# Fitting a nanobody to a bacterial DUF3764 protein

A glutamine sits on a helix beside two methionines, a polar side chain in oily company. It belongs to a mostly helical site on our target, a bacterial DUF3764 domain-containing protein. The binder is a 117-residue nanobody that meets this site with its three CDR loops and part of its framework.

Target sequence: MTETTVLDFRLSNSFEEYRDHMNAPEQQAMFAQMGVSTFYIGVCKDDPTRATVMFQGPENVLHDVFINPETKPVVEASGHVYDGTVITRWLA

Starting binder: EVQLVESGGGLVQPGGSLRLSCVGSGRGVFLSARGWYRQAPGQEPEFLARIEVSGEINYADSVKGRFTISRDLAKSTVYLQMDYLKPEDTAVYYCNANNDLFGINAWGQGTQVTVSS

A model of the two together, with the target as the first chain:
Amino acid sequence: MTETTVLDFRLSNSFEEYRDHMNAPEQQAMFAQMGVSTFYIGVCKDDPTRATVMFQGPENVLHDVFINPETKPVVEASGHVYDGTVITRWLA
Amino acid sequence: EVQLVESGGGLVQPGGSLRLSCVGSGRGVFLSARGWYRQAPGQEPEFLARIEVSGEINYADSVKGRFTISRDLAKSTVYLQMDYLKPEDTAVYYCNANNDLFGINAWGQGTQVTVSS
């Protein structure tokens, strides 16, 4: 069964910098190894310090990797402020 | 740097069960395929089981049906459940973390499993 994971978070950099990091070939290869893909990357129109990313992949994988404390420095290298991230999970 | 620590080995009678654990730490551990190998004295190392980052699992024919690999991604931990143990399963068991894309190839120090009556 597949799972959609939606992350809502604050940016410590510009959205352009964040988006370029997420779209980099190395980053996309890492997602592909996990069996996940990004199908939405966006910034809040009314607040450019807020962003949303939506992942599609195997059940539990993105979520369980994200909540692993070892993930925080990797996530924050993109400009995604780890603390305060809101996670929602959807089945289809 | 990825570090791996195995635990759960010990002495067990034939027909018994053991569950090995492999706790990983360090940057990149959650990006790695994880596997189990074993080596008995005077023998070449033997692949047992691997779980890919995506969750795809593969077993060696010699242990299929008796051994089960599983993981807890949130704790960077991989397990090997070993059932119906035989004296020929006696070996040092090693876990491995590998991701060639990021230059990761790490091994634990091993845990001894001894199956004897």
């Amino acid at each position: 069964m597949t799972e959609t994971t939606v992350l809502d978070f604050r940016l410590s950099n510009s959205f352009e910098e964040y988006r370029d990091h997420m779209n980099a070939p190395e980053q996309q290869a890492m997602f592909a190894q996990m069996g996940v893909s990004t199908f939405y990357i966006g910034v809040c129109k009314d607040d450019p310090t807020r962003a949303t990313v939506m992942f599609q992949g195997p059940e539990n994988v993105l979520h369980d990797v994200f909540i692993n404390p070892e993930t925080k420095p990797v996530v924050e290298a993109s400009g995604h402020v780890y603390d305060g991230t809101v996670i929602t999970r959807w089945l289809a | 740097e990825v570090q791996l620590v195995e635990s759960g080995g010990g002495l067990v009678q034939p027909g018994g069960s053991l569950r090995l654990s492999c706790v990983g730490s360090g940057r990149g551990v959650f990006l790695s395929a994880r596997g189990w190998y074993r080596q008995a004295p005077g023998q070449e190392p033997e692949f047992l089981a691997r779980i890919e980052v995506s969750g795809e699992i593969n077993y060696a024919d010699s242990v299929k049906g008796r051994f089960t690999i599983s993981r807890d991604l949130a704790k960077s931990t991989v397990y090997l459940q070993m059932d119906y143990l035989k004296p020929e399963d006696t070996a040092v068991y090693y876990c491995n973390a590998n991701n060639d894309l990021f230059g990761i190839n790490a091994w634990g120090q091993g845990t001894q499993v001894t199956v004897s009556s």

All structures and binding outcomes here are computed rather than measured. Residues are numbered sequentially along each chain, not by an antibody scheme. Each step mutates the binder, starting from the best design so far, and is compared with that design.

## Step 1: Val53Ser

Problem: In the binder's CDR2, Val53 rests against target Gln33 and Met34. Does Val53Ser raise predicted binding?

Solution: It doesn't; it lowers it. Serine hydrogen-bonds to the backbone of target Gln33 but gives up Met34, and binder Phe30 and Leu101 lose some packing. The new bond probably cannot repay the lost nonpolar contact.

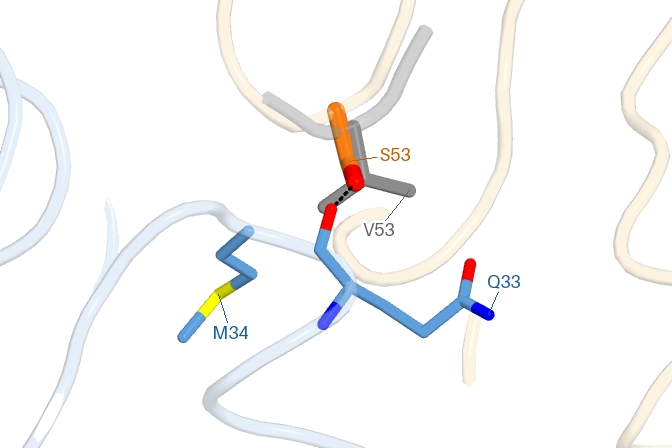
Val53Ser beside target Gln33 and Met34, with the old side chain gray, the new one orange and target residues blue. Only one of the repeated predictions is pictured each time, with dashes for its possible hydrogen bonds; the text goes by what most predictions agree on, which may be fewer bonds.

## Step 2: Ser54Leu

Problem: Binder Ser54, also in CDR2, makes a backbone-to-backbone hydrogen bond with target Gln33. Does Ser54Leu leave predicted affinity intact?

Solution: No, predicted affinity drops sharply. The complex cannot be modelled with confidence, so we can only guess that leucine's bulk hinders the close approach of the backbones.

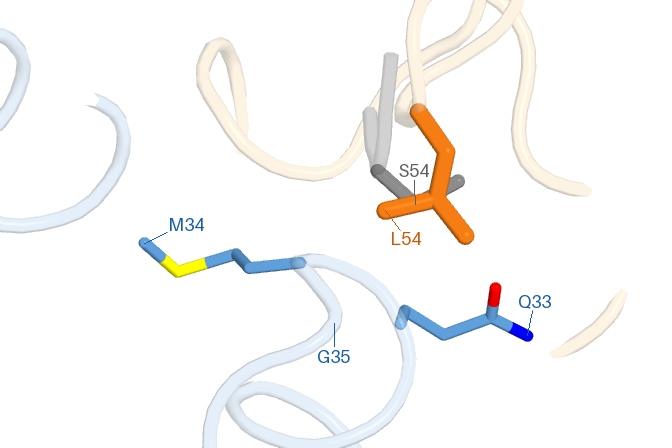
Ser54Leu with target Gln33, Met34 and Gly35.

## Step 3: Leu101Thr

Problem: In the binder's CDR3, Leu101 lies against target Ala29 and Gln33. Is Leu101Thr predicted to be affinity-enhancing, affinity-reducing or affinity-neutral?

Solution: Affinity-neutral, so leucine stays. Threonine replaces the packing with a hydrogen bond to target Gln33, apparently an even trade.

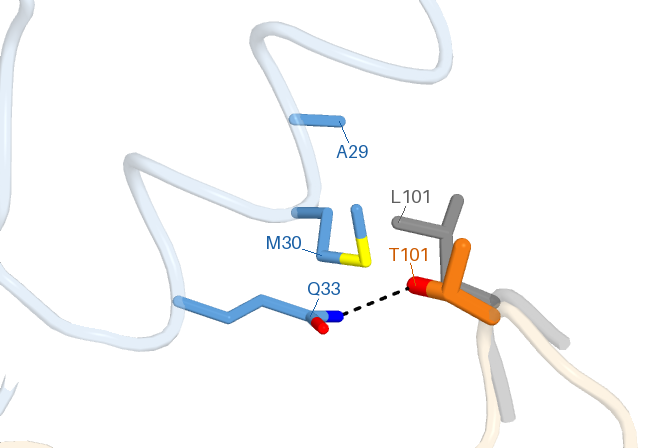
Leu101Thr with target Ala29, Met30 and Gln33.

## Step 4: Gly26Ala + Leu31Ala

Problem: In the binder's CDR1, Gly26 hydrogen-bonds through its backbone to target Glu70, and Leu31 touches target Met30. Does Gly26Ala + Leu31Ala raise predicted binding?

Solution: It doesn't; it lowers it greatly, leaving no reliable pose. Alanine may restrict the loop at 26 or fall short of the methionine at 31, but the pair cannot tell us which matters.

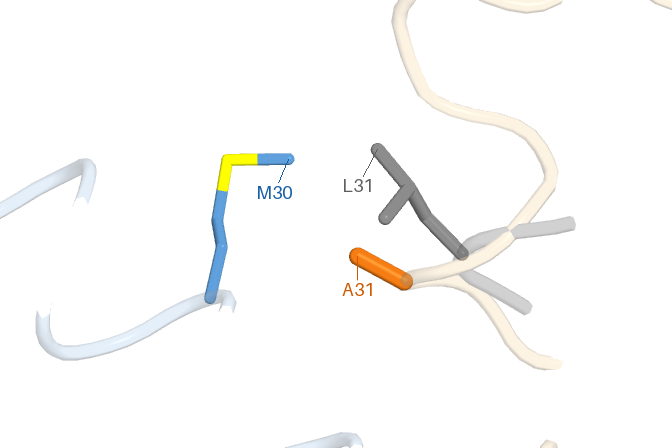
Leu31Ala with target Met30.

## Step 5: Val53Tyr

Problem: Binder Val53 offers a small, branched side chain to target Gln33 and Met34. Does predicted affinity survive Val53Tyr intact?

Solution: No, it drops. Tyrosine keeps target Met34 and reaches Val61 and Val65, but leaves Gln33, while binder Leu101 loses target Ala29. The ring may gain its reach at the expense of the surrounding fit.

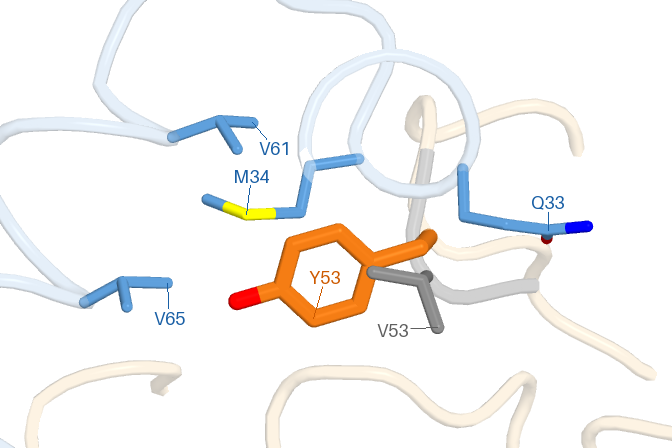
Val53Tyr with target Gln33, Met34, Val61 and Val65.

## Step 6: Val53Trp + Ser54Lys

Problem: Binder Val53 contacts target Gln33 and Met34, while binder Ser54 bonds to that glutamine's backbone. Should Val53Trp + Ser54Lys count as enhancing, reducing or neutral for predicted affinity?

Solution: Strongly reducing. No trustworthy pose emerges. Two long side chains could overcrowd CDR2, though neither can be blamed individually.

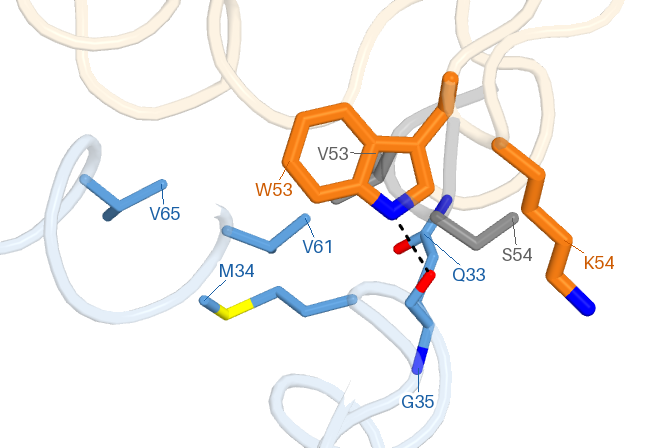
Val53Trp + Ser54Lys with target Gln33, Met34, Gly35, Val61 and Val65.

## Step 7: Ser54Tyr + Asn99Thr

Problem: Binder Ser54 and Asn99 hydrogen-bond to target Gln33 from CDR2 and CDR3, respectively. Does Ser54Tyr + Asn99Thr strengthen predicted binding?

Solution: It doesn't; it weakens it. The binder's placement becomes uncertain. Either mutation might disturb the bonding around the glutamine, tyrosine through bulk or threonine through shorter reach.

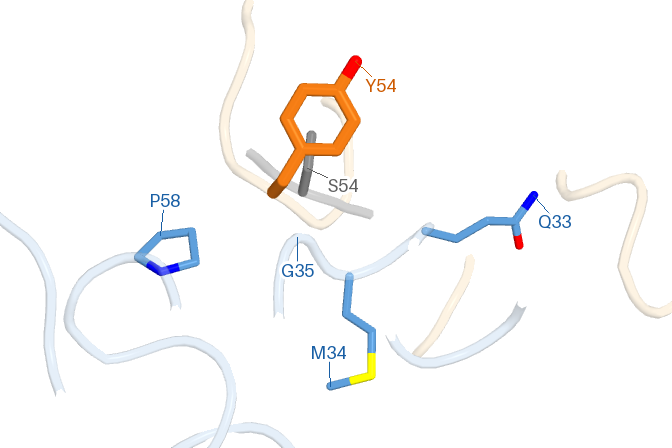
Ser54Tyr with target Gln33, Met34, Gly35 and Pro58.

## Step 8: Val53Pro

Problem: Val53Pro puts a small ring where the binder's valine meets target Gln33 and Met34. Does it leave predicted affinity intact?

Solution: Yes, it is about the same, and valine stays. Proline holds on to target Met34, and the backbone of binder Ala74 gains a hydrogen bond to target Asn68, though binder Leu101 loses target Ala29. A compact, nonpolar residue seems sufficient here.

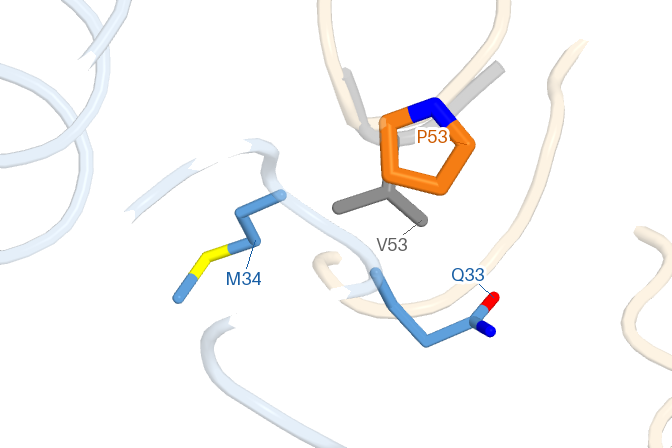
Val53Pro with target Gln33 and Met34.

## Step 9: Leu31Arg + Leu101Thr

Problem: Binder Leu31 touches target Met30, and binder Leu101 touches target Ala29 and Gln33. Is Leu31Arg + Leu101Thr expected to enhance affinity, reduce it or be neutral?

Solution: It greatly reduces predicted affinity, and no dependable pose remains. Leu101Thr alone was neutral, so suspicion falls on arginine, which brings a charge to an oily contact.

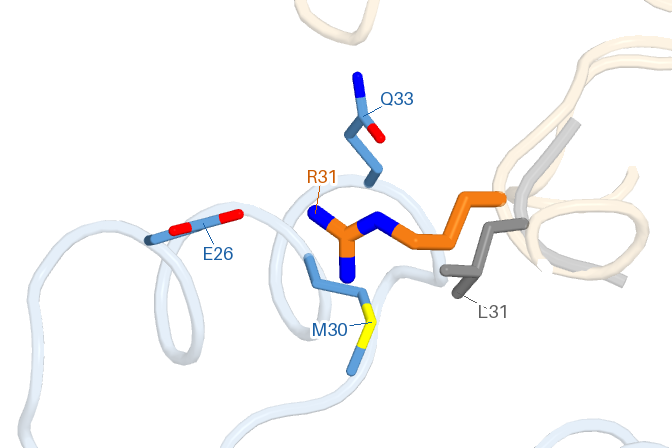
Leu31Arg laid onto the earlier design's pose, with target Glu26, Met30 and Gln33.

## Step 10: Val53Arg

Problem: Val53Arg swaps the binder's valine, next to target Gln33 and Met34, for a long, positive side chain. Does it raise predicted binding?

Solution: It doesn't; it lowers it. The modelled arrangement is too uncertain to give contacts, but the result fits a preference for something compact and nonpolar.

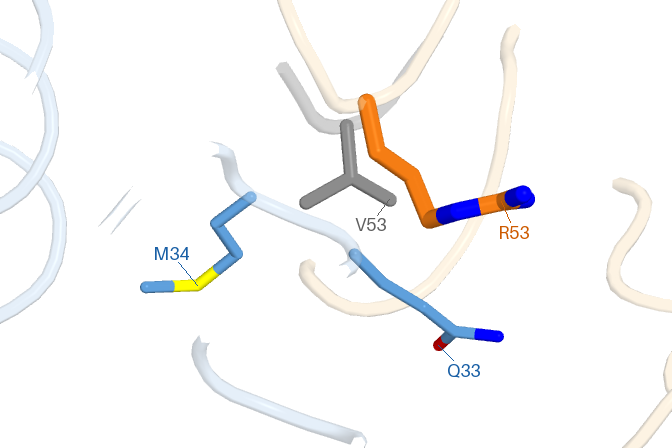
Val53Arg with target Gln33 and Met34.

## Step 11: Gly28Arg

Problem: Binder Gly28, in CDR1, has no consistent contact with the target. Does Gly28Arg leave predicted affinity unchanged?

Solution: No, it actually increases greatly, making this the best design so far. Arginine forms a salt bridge with target Glu26. Binder Phe30 trades target Glu70 and Thr71 for Met30 and Met34, binder Ala74 gains target Asp64, and binder Leu101 loses target Ala29. The benefit could come from charge pairing or simply from a side chain long enough to reach the target.

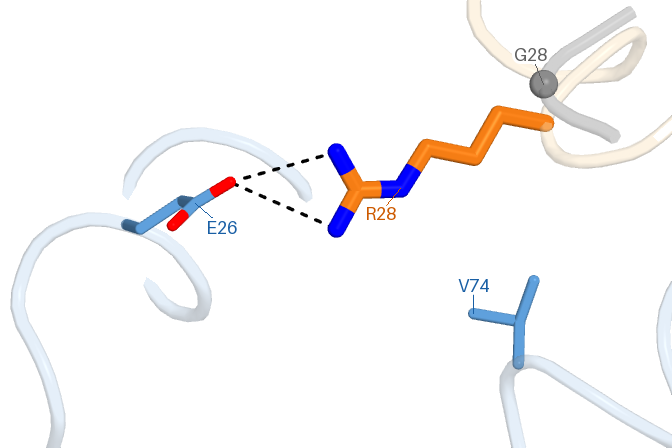
Gly28Arg with target Glu26 and Val74.

## Step 12: Arg27Gly

Problem: Next door, binder Arg27 only grazes target Glu70 and Val74. Is Arg27Gly predicted to be affinity-enhancing, affinity-reducing or affinity-neutral?

Solution: Affinity-enhancing, and it is carried forward with Gly28Arg. Glycine makes no lasting contact, and the salt bridge from binder Arg28 to target Glu26 disappears, so the contacts don't explain the gain. Perhaps a more flexible loop settles more comfortably.

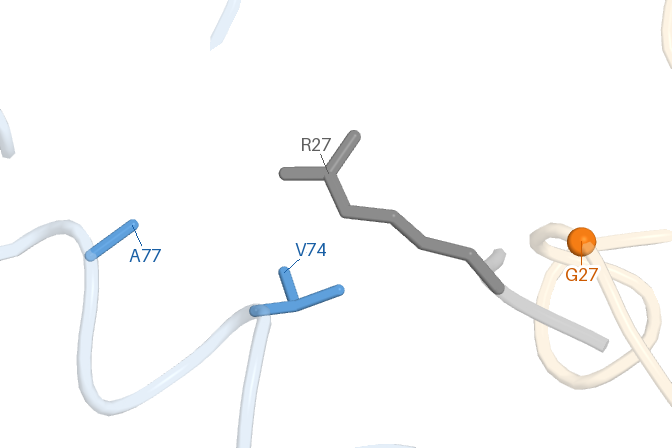
Arg27Gly with target Val74 and Ala77.

## Step 13: Leu31Val + Asp100Pro

Problem: Binder Leu31 now touches both target Met30 and Met34, while binder Asp100, in CDR3, has no steady partner on the target. Does Leu31Val + Asp100Pro raise predicted binding?

Solution: It does, and both mutations join the best design so far. Valine keeps both methionines, proline makes no regular contact, and binder Phe102 gains packing against target Glu26. Valine may fit more neatly, or proline may steady CDR3; their contributions cannot be separated.

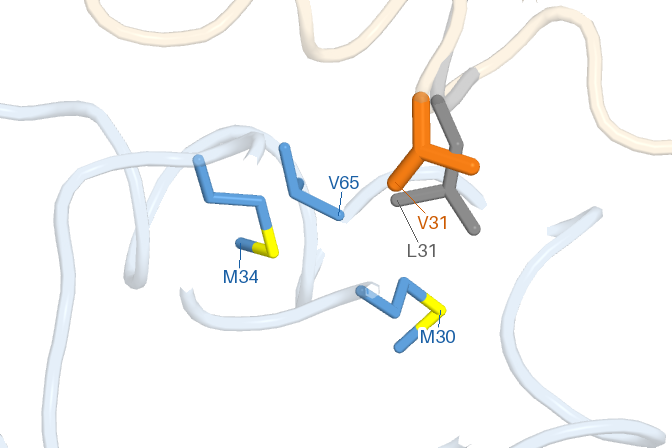
Leu31Val with target Met30, Met34 and Val65.

## Step 14: Gly26Ser

Problem: The backbone of binder Gly26 still hydrogen-bonds to target Glu70. Does Gly26Ser leave predicted affinity intact?

Solution: No, it falls steeply. Serine merely brushes target Glu70. Despite new contacts elsewhere, binder Arg28 and Phe30 both lose target Val74, and binder Val31 loses target Met34. Glycine probably permits a backbone shape that positions the whole loop.

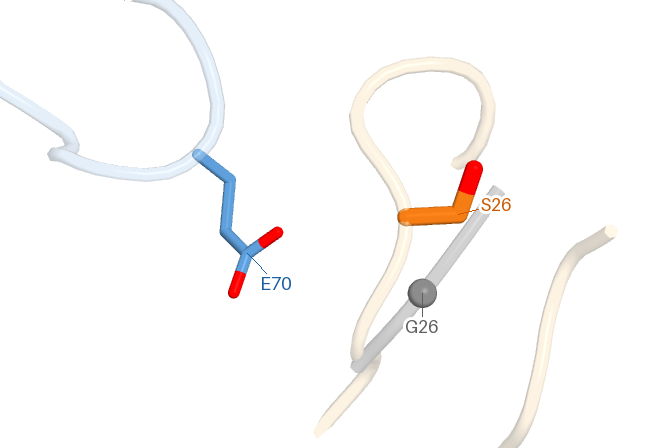
Gly26Ser with target Glu70.

## Step 15: Val53Ile + Phe102Leu

Problem: Binder Val53 now rests on target Met34, and Phe102, in the binder's CDR3, on target Glu26 and Met30. Is Val53Ile + Phe102Leu enhancing, reducing or neutral for predicted affinity?

Solution: Strongly reducing. Isoleucine touches target Gln33 and Met34, but leucine retains only Met30, which binder Val31 loses. The missing aromatic ring may be costly, or the extra bulk at 53 may shift the fit.

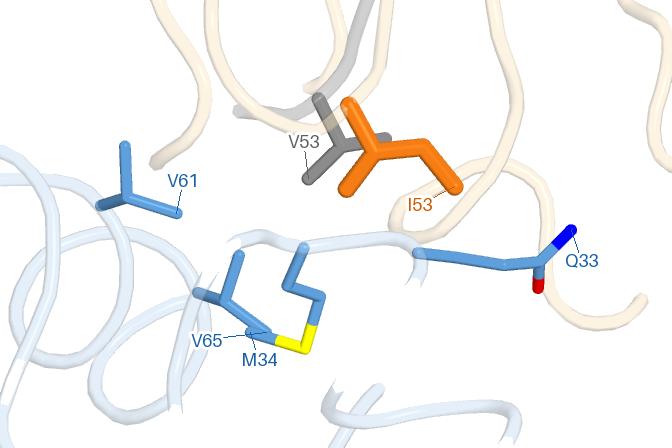
Val53Ile with target Gln33, Met34, Val61 and Val65.

## Step 16: Arg28Phe

Problem: In the best design so far, binder Arg28 leans on target Val74. Does Arg28Phe raise predicted binding?

Solution: It doesn't; predicted binding is flat, and arginine stays. Phenylalanine covers the same valine, with some contacts reshuffled elsewhere. This suggests that packing matters more here than positive charge.

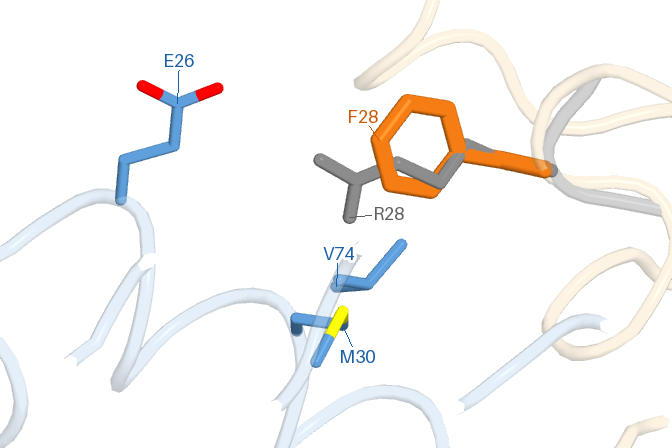
Arg28Phe with target Glu26, Met30 and Val74.

## Step 17: Arg28Ser

Problem: Arg28Ser puts a short, polar side chain where the binder's arginine meets target Val74. Does predicted affinity stay intact?

Solution: No, it drops a long way. Serine finds no stable contact, and binder Phe102 loses target Glu26. That second loss also accompanied the neutral Arg28Phe, so failure to reach target Val74 is the likelier cause.

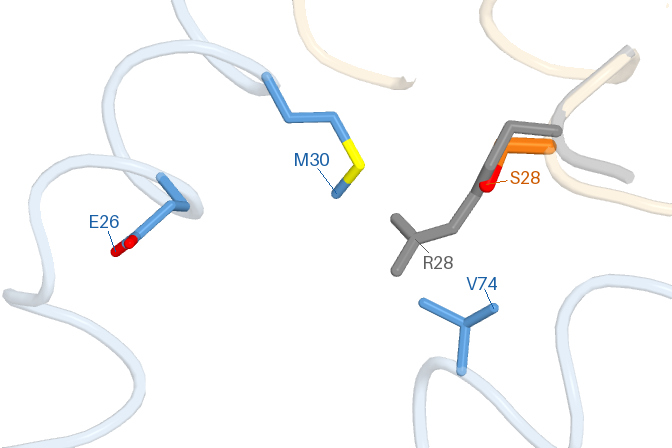
Arg28Ser with target Glu26, Met30 and Val74.

## Step 18: Phe30Trp

Problem: Phe30, in the binder's CDR1, currently lies across target Glu70, Thr71 and Val74. Is Phe30Trp predicted to be affinity-enhancing, affinity-reducing or affinity-neutral?

Solution: Affinity-neutral, so phenylalanine stays. Tryptophan keeps those contacts and adds target Met30 and Val65. The smaller ring apparently supplies the useful packing already.

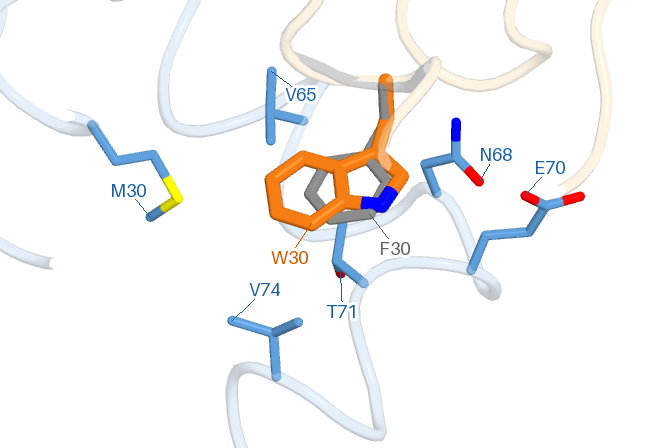
Phe30Trp with target Met30, Val65, Asn68, Glu70, Thr71 and Val74.

## Step 19: Gly26Asn + Phe30Lys

Problem: Binder Gly26 bonds through its backbone to target Glu70, and binder Phe30 covers target Glu70, Thr71 and Val74. Does Gly26Asn + Phe30Lys raise predicted binding?

Solution: It doesn't; it lowers it severely, with no convincing pose. Lysine could in principle pair with the glutamate, but losing the aromatic ring, glycine's freedom or both probably outweighs any attraction.

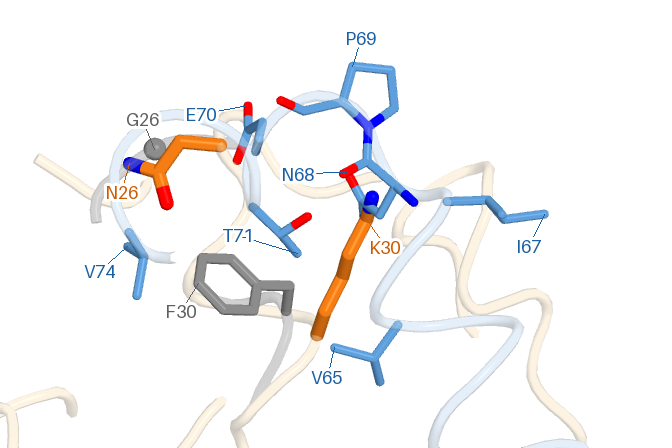
Gly26Asn + Phe30Lys laid onto the earlier design's pose, with target residues including Asn68, Glu70, Thr71 and Val74.

## The final design

The overall best comes from step 13 and carries Arg27Gly + Gly28Arg + Leu31Val + Asp100Pro. Its predicted binding is far better than the starting binder's, and its interface is modelled with confidence.

Final binder: EVQLVESGGGLVQPGGSLRLSCVGSGGRVFVSARGWYRQAPGQEPEFLARIEVSGEINYADSVKGRFTISRDLAKSTVYLQMDYLKPEDTAVYYCNANNPLFGINAWGQGTQVTVSS

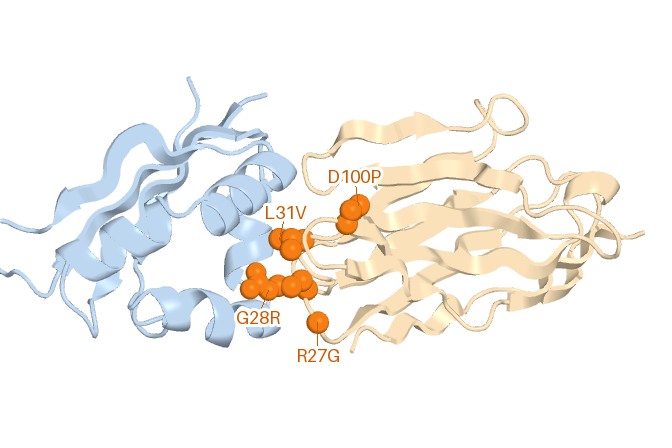
The final complex, with the target pale blue, the binder pale orange and side chains that differ from the start as orange spheres.

## What this target wants

In the binder's CDR1, the predictions favor glycine at 26, whose backbone bonds to target Glu70, and glycine over arginine at 27. They favor a large side chain at 28 to reach target Val74, with arginine and phenylalanine about equal. At 30, either phenylalanine or tryptophan suits target Glu70, Thr71 and Val74.

Against target Met30 and Met34, they favor modest nonpolar binder residues: valine at 31 (tested alongside proline at 100), and valine or proline at 53. Binder Phe102 seems worth keeping, although it was only changed in a pair.

Target Gln33 takes a hydrogen bond from binder Asn99 and accepts leucine or threonine at binder position 101. In the binder's framework, Leu73 and Ala74 cover target Val61, Asp64, Val65 and Ile67, and join binder Ser76 in hydrogen-bonding to target Asn68. Those framework positions were never varied.

The predictions argue against replacing binder Gly26, shrinking position 28, adding bulk at 54, or putting polar or bulky residues at 53. Paired mutations also cast doubt on positive charge at 30 and 31. Overall, they favor side chains sized to their patch of the target, since reaching more residues does not by itself improve a design.